The target was large ribosomal subunit protein uL18 from Cereibacter sphaeroides.

Target sequence: MANTKRELFLKRRLRVRNKLKASANGRLRLSVHRSSKNISAQLIDDANGVTLAAASTLEKGLGFVGKNNVEASAAVGRAIAERAKAAGIEECFFDRGGFLFHGKIKALADAAREGGLKF

Starting binder sequence: SEEYVRRVERVYEKYPEESILNFLKNFVEVGRPELAIIALRVLLRKIKREDPKAYKKAKREIKRVIREEMKKMEGVKLSRVQEALYRKLLSQ

This is the structural model for those sequences.
Amino acid sequence: MANTKRELFLKRRLRVRNKLKASANGRLRLSVHRSSKNISAQLIDDANGVTLAAASTLEKGLGFVGKNNVEASAAVGRAIAERAKAAGIEECFFDRGGFLFHGKIKALADAAREGGLKF
Amino acid sequence: SEEYVRRVERVYEKYPEESILNFLKNFVEVGRPELAIIALRVLLRKIKREDPKAYKKAKREIKRVIREEMKKMEGVKLSRVQEALYRKLLSQ
Repeated sequence: MANTKRELFLKRRLRVRNKLKASANGRLRLSVHRSSKNISAQLIDDANGVTLAAASTLEKGLGFVGKNNVEASAAVGRAIAERAKAAGIEECFFDRGGFLFHGKIKALADAAREGGLKF
Repeated sequence: SEEYVRRVERVYEKYPEESILNFLKNFVEVGRPELAIIALRVLLRKIKREDPKAYKKAKREIKRVIREEMKKMEGVKLSRVQEALYRKLLSQ
């Protein structure tokens, strides 16, 4: 008997293990948050509980105030990568969370990779 | 908390002055003045320790940079807490 709930639970459990494993290796975490109006990203040092860089569509300078579409997501991805580079940060792991619409989250991730972040 | 602030300071201290300045600028721009204040304190402490003769000039230049970054936020709705923290940032 196939149980879709059980398969989703196992998938979530595996993602949590991978997240904890990457954090235990001292890598920084690229965390993405999306609201109805905005999208943002943070580079977080989980071992020390410290944010080292951030980017958000709340910033006027990105030109996407109040937006969370594909173009806005790419702009945030480019910005976080530039700021990471300026801070001397090259590597992280990507934390998607449970957000839907993989296209927007993928656009952010692709832009961050194009900007030089390795994950 | 006071423990959190000390932890953040220890982490930022390990970075070059240029990196800390970039943290500061970024946190002003994205609406995180609480982190900008910590970055500013670490940056000024490092400058005073490493090049005390340049301290006063560097402090003036950094305040100018902060004001320039805050202009990018003109018209952005800020919480009461954020507004208070931005005022605190400028008064450093």

All structures and outcomes described here were computed predictions, and none was measured in an experiment.

## Mutant 1

R7Y, N26V, K72Y and E74D were made in the starting binder, the first reference for comparison. Binder Arg7 had rested against target Asn48, while Asn26 had hydrogen-bonded to the backbone of target Ala54 and touched Arg83. Target Lys60 had been grazed by Lys72 and hydrogen-bonded by the backbone of Glu74.

The mutant ranked far worse and could not be placed reliably on the target. Valine cannot form asparagine's side-chain hydrogen bond, which may have contributed.

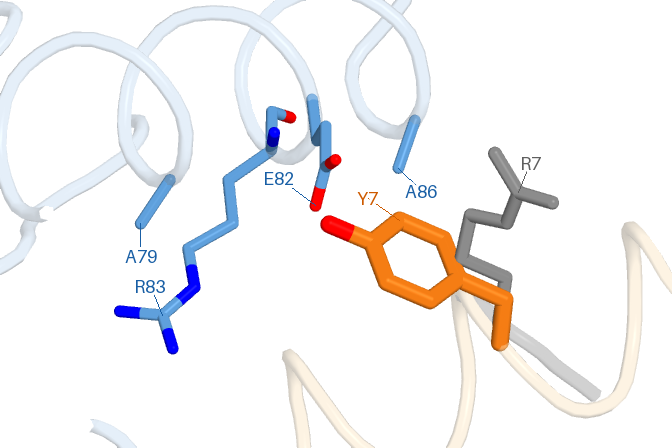
R7Y near target Ala79, Glu82, Arg83 and Ala86, with the old binder overlaid on the new pose (old side chain gray, new one orange, target residues blue). These views use one predicted model apiece and draw its polar contacts as dashes; the discussion ignores those that don't recur across predictions.

## Mutant 2

Y15W, N22F and K72Y enlarged three binder side chains. Tyr15 had leaned on target Leu52 and Asn22 on target Ala86, while Lys72 had only brushed Lys60.

This combination ranked far worse, and its binding mode was uncertain. The larger rings may have crowded the interface, though their effects could not be separated.

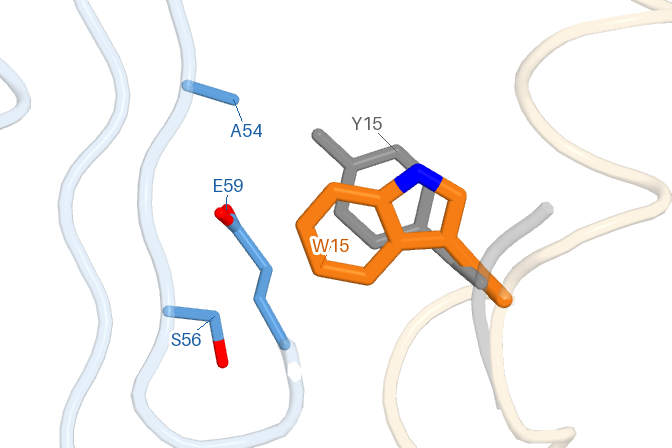
Y15W near target Ala54, Ser56 and Glu59, with the binders overlaid.

## Mutant 3

Y12S was paired with E74D. Binder Tyr12 had covered target Val50 and Leu52 and hydrogen-bonded to the Thr51 backbone; Glu74 had bonded to target Lys60 through its main chain.

The pair ranked far worse, with no dependable pose. Serine is too small to cover those hydrophobic residues, making Y12S the likelier cause, although E74D was never tested alone.

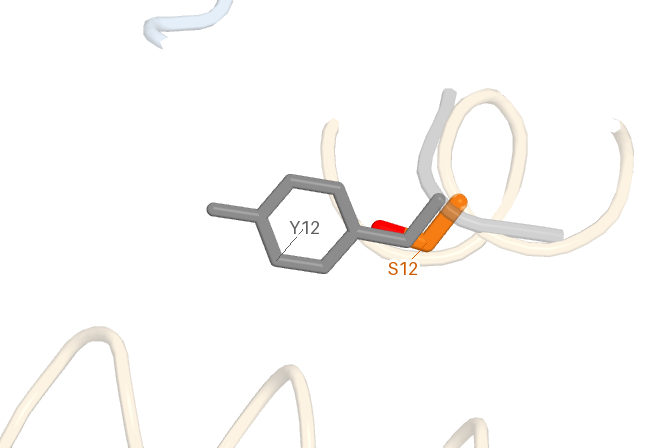
Y12S, with the old binder superimposed on the new pose.

## Mutant 4

E18K and R32M replaced two charged binder residues. Glu18 had made no lasting target contact, and Arg32, in a loop, had just reached target Gln42.

The mutant ranked far better and became the reference, carrying both substitutions forward. Met32 settled against target Ala54, while Lys18 found no steady partner. A flexible, nonpolar side chain plausibly suited alanine's methyl group better than arginine did, but the charge reversal at position 18 may also have helped.

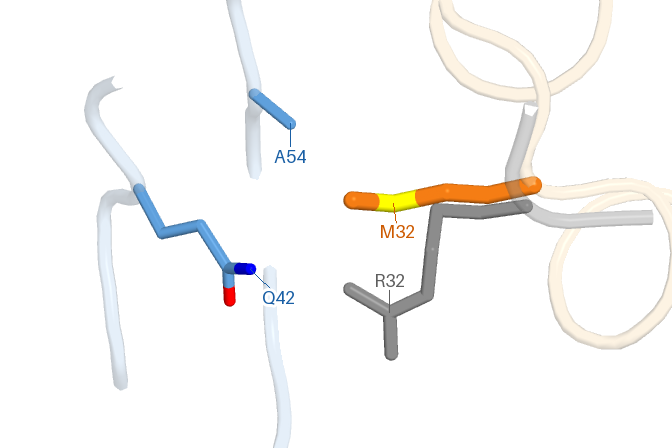
R32M with target Gln42 and Ala54.

## Mutant 5

S19V, N22H, V30E and M73S came together. In the new reference, Ser19 and Asn22 had hydrogen-bonded to the backbones of target Ala87 and Ala86, respectively. Val30 had touched target Ala54, Ala55 and Glu59, and Met73 had lacked a stable contact.

The result ranked far worse and gave no trustworthy complex. Valine removed a hydrogen-bonding hydroxyl, and Glu30 would have brought a negative charge beside target Glu59; either could have hurt.

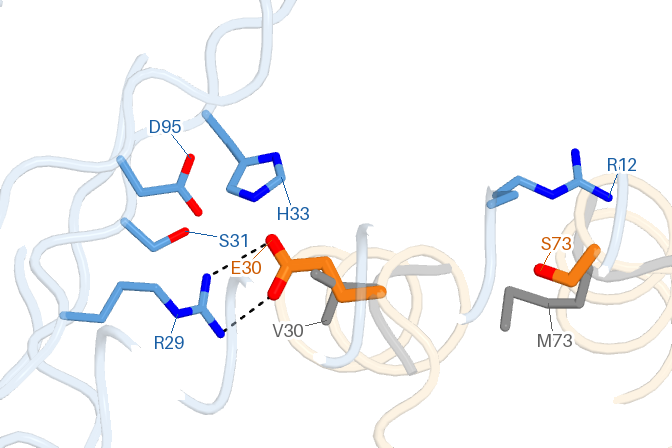
V30E and M73S in overlay, with target Arg12, Arg29, Ser31, His33 and Asp95.

## Mutant 6

S19T, N26I, E29R and V30D all lay in the binder's second helix. Ser19 and Asn26 had bonded to the target backbone at Ala87 and Ala54. Glu29 had formed a salt bridge with target Arg83 while sitting near Glu59, which Val30 had touched.

Together they ranked far worse, leaving the pose unresolved. Arg29 might have relieved repulsion from target Glu59, but it would have opposed Arg83, and Asp30 would have put another acid near Glu59. Isoleucine also lacked Asn26's hydrogen-bonding amide.

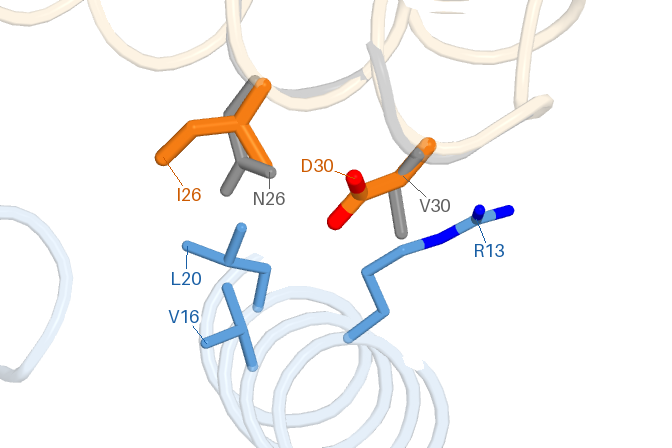
V30D and N26I near target Arg13, Val16 and Leu20, with the binders superimposed.

## Mutant 7

Y12F was combined with E17K and V81R. Of the three binder residues, only Tyr12 had consistently engaged the target, at Val50, Thr51 and Leu52.

The mutant ranked about the same, so the reference was kept. Phe12 still covered Val50 and Leu52 without the hydrogen bond to Thr51, suggesting that the ring mattered more than the hydroxyl. Elsewhere, binder Tyr4 gained a bond to the target Gly49 backbone and Met32 reached Thr51, while Tyr15 lost target Leu52 and Val30 lost Ala55.

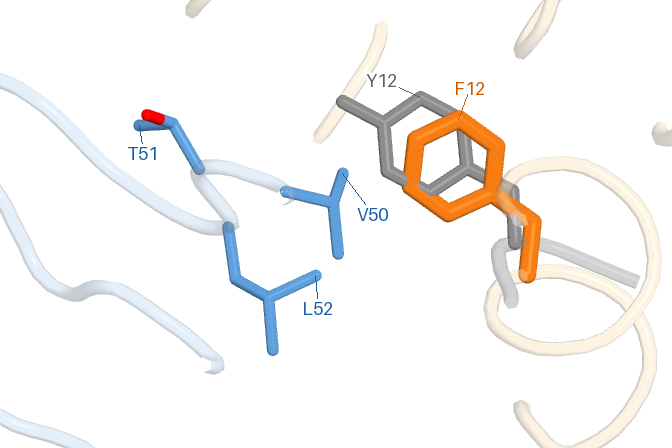
Y12F with target Val50, Thr51 and Leu52.

## Mutant 8

Y15L and K72W altered binder Tyr15, which had lain against target Leu52, and Lys72, which had skimmed target Lys60.

This mutant ranked far worse, and its placement was unreliable. Leucine may have been a poor substitute for the ring, or position 72 may not have tolerated an aromatic residue, as mutants 1 and 2 also suggested.

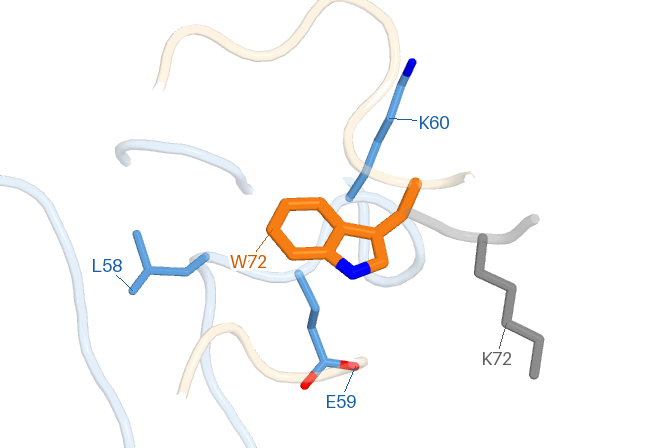
K72W with target Leu58, Glu59 and Lys60.

## Mutant 9

V8I and Y12M changed the binder's first helix. Both original residues had touched target Val50, and Tyr12 had also engaged Thr51 and Leu52.

The pair ranked worse. Ile8 stayed on Val50, but Met12 made no steady contact and binder Tyr15 lost Leu52. New packing of binder Glu29 on target Arg83 and of Met32 on Gln42 apparently did not compensate. Flexible methionine probably covered the hydrophobic patch less well than a flat ring.

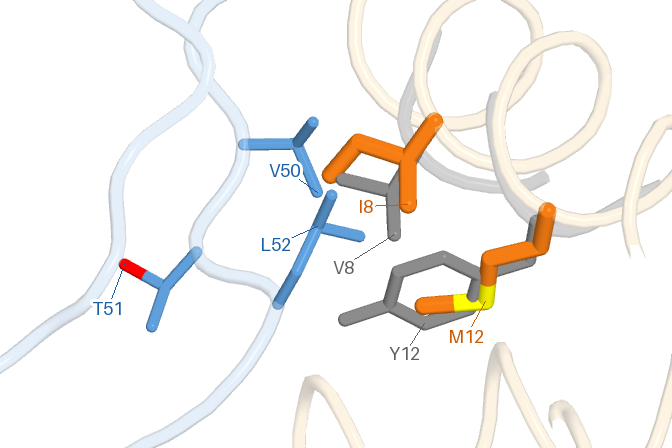
Y12M and V8I with target Val50, Thr51 and Leu52.

## Mutant 10

Y4N, V8W, Y15M and F27Y all faced one target strand. Binder Tyr4 had grazed Gly49, Val8 had touched Val50, Tyr15 had met Leu52, and Phe27 had covered Thr51 and Leu52.

The set ranked far worse, with no well-defined pose. Tryptophan's bulk, the loss of the Tyr15 ring and a buried hydroxyl at position 27 were all possible causes.

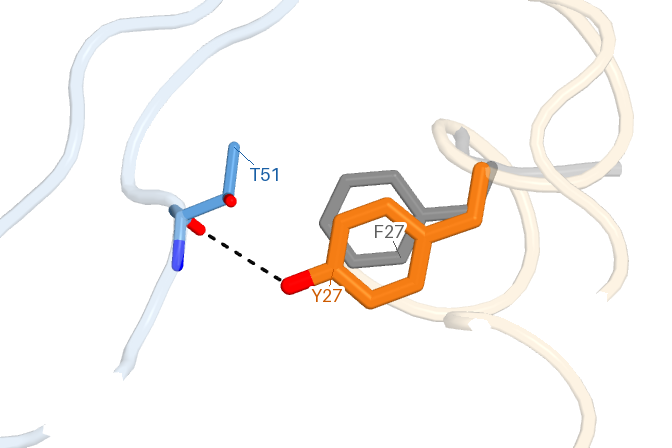
F27Y near target Thr51, with the binders overlaid.

## Mutant 11

This mutant carried R7H, Y15M, S19V and V76Q. Binder Arg7 and Ser19 had hydrogen-bonded to the backbones of target Asn48 and Ala87, while Tyr15 and Val76 had touched target Leu52 and Lys60.

It ranked far worse and could not be docked with confidence. Y15M and S19V had each appeared in a poorly ranked mutant before, which pointed toward the lost ring or hydrogen bond without isolating either.

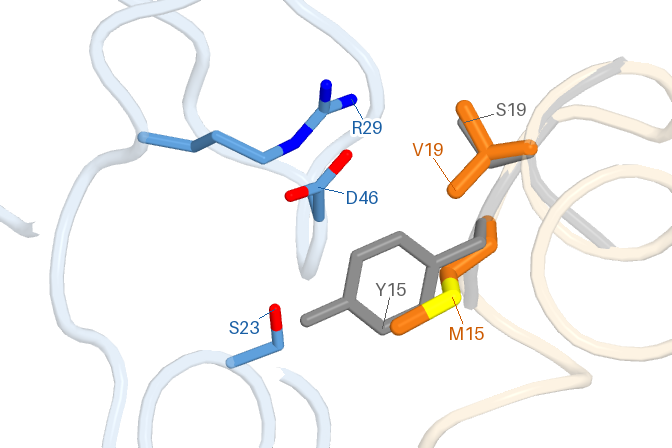
S19V and Y15M in overlay, with target Ser23, Arg29 and Asp46.

## Mutant 12

Y12F returned alongside N22A, E34D and L90P. Binder Tyr12 had engaged target Val50 through Leu52, and Asn22 had touched target Ala86 and bonded to its backbone. Glu34 and Leu90 had made no persistent contact.

The mutant ranked slightly better, and all four substitutions entered the reference. Phe12 kept the packing on Val50 and Leu52, and Ala22 fitted against both Ala86 and Ala87. Two hydrogen bonds thus seemed dispensable. A snug fit between alanines may have supplied the small gain, though N22A was not isolated.

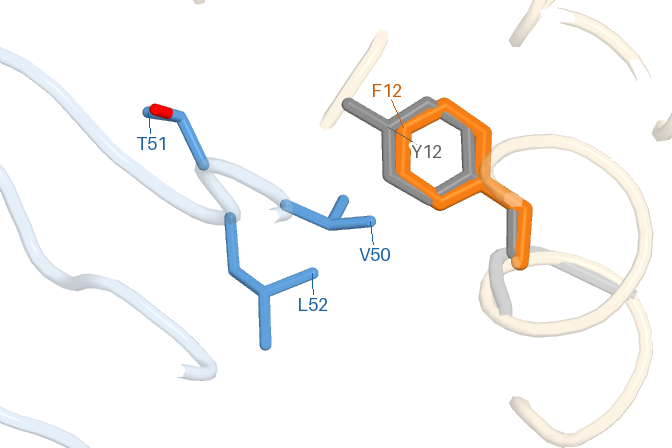
Y12F beside target Val50, Thr51 and Leu52.

## Mutant 13

V11L, N26D and V30Y were introduced next. Binder Val11 had touched target Asn48 and Val50, Asn26 had engaged target Ala54 and Arg83, and Val30 had sat against target Ala54, Ala55 and Glu59.

The trio ranked far worse, without a credible pose. Aspartate resembles asparagine in shape but lacks its hydrogen-bond donor, and tyrosine may have been too large for valine's place.

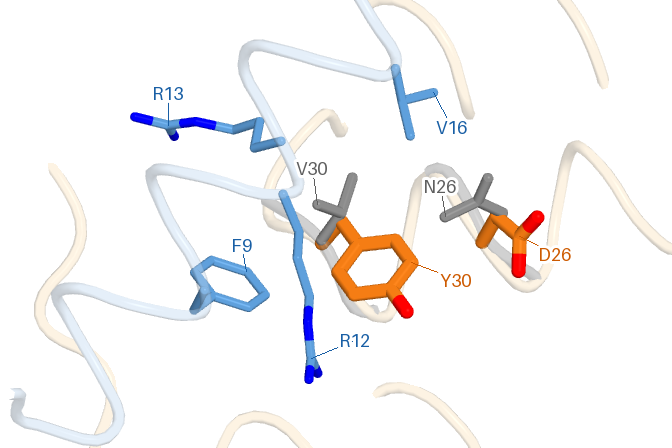
V30Y and N26D near target Phe9, Arg12, Arg13 and Val16, with the binders superimposed.

## Mutant 14

Y4S, S19N and N26E replaced binder Tyr4, which had brushed target Gly49, and Ser19 and Asn26, which had bonded to the target backbone at Ala87 and Ala54.

The mutant ranked far worse, and its position on the target was uncertain. All the new residues were polar, so the backbone bonds may have required a particular reach and geometry as well.

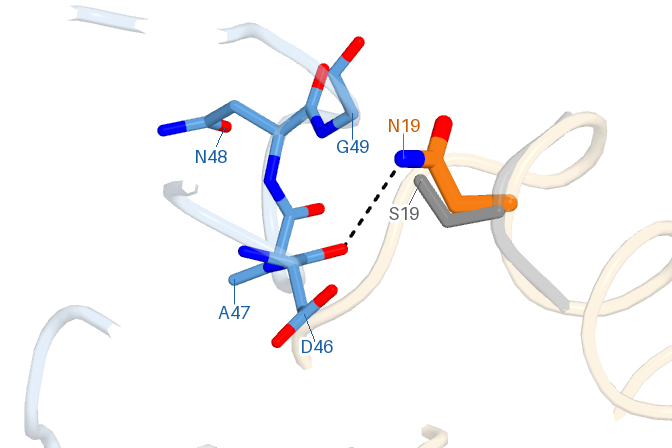
S19N in overlay, with target Asp46, Ala47, Asn48 and Gly49.

## Mutant 15

L40K, M73I and R80K fell in the binder's third, fourth and fifth helices. None of the original residues had touched the target consistently.

The mutant ranked better and became the reference. The new residues made no steady target contacts either, so the contacts did not explain the gain.

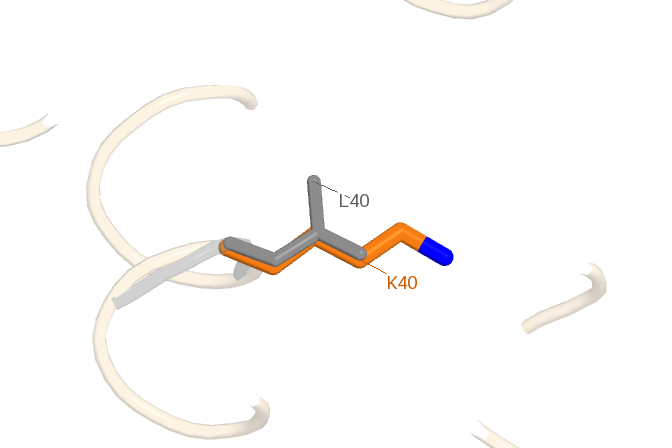
A close view of L40K in the binder.

## What the predictions favored

Mutant 15 was the best design overall and ranked far better than the start. It carried Y12F, E18K, N22A, R32M, E34D, L40K, M73I, R80K and L90P.

Final binder sequence: SEEYVRRVERVFEKYPEKSILAFLKNFVEVGMPDLAIIAKRVLLRKIKREDPKAYKKAKREIKRVIREEMKKIEGVKLSKVQEALYRKLPSQ

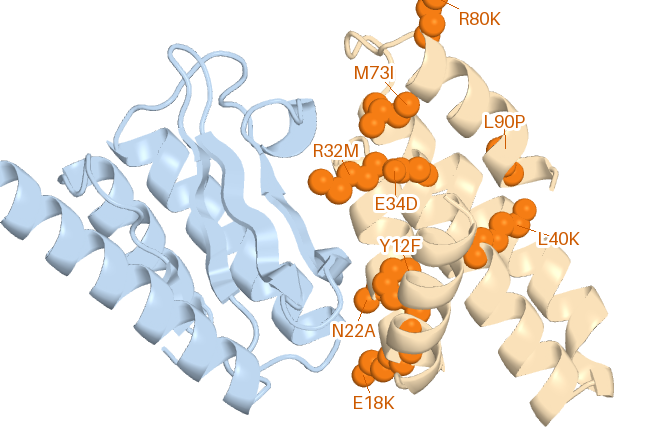
The final complex, with the target pale blue, the binder pale orange and side chains that differ from the start as orange spheres.

The predictions favored a hydrophobic cover over the target strand from Val50 to Ala55: valines at binder positions 8, 11 and 30, aromatic rings at 12, 15, 23 and 27, and methionine at 32. Either phenylalanine or tyrosine served at 12, and alanine at 22 suited target Ala86 and Ala87. Around this patch, binder Ser19 and Asn26 hydrogen-bonded to the target backbone and Glu29 paired with target Arg83. At the edges, binder Arg7 met target Asn48, and Glu74 and Val76 met Lys60.

The predictions disfavored mutants that replaced Ser19, Asn26 or Tyr15, removed the ring at 12, put an acidic or bulky residue at 30, or added rings at 22 or 72. Every mutant combined several substitutions, so these preferences were inferred from recurring patterns.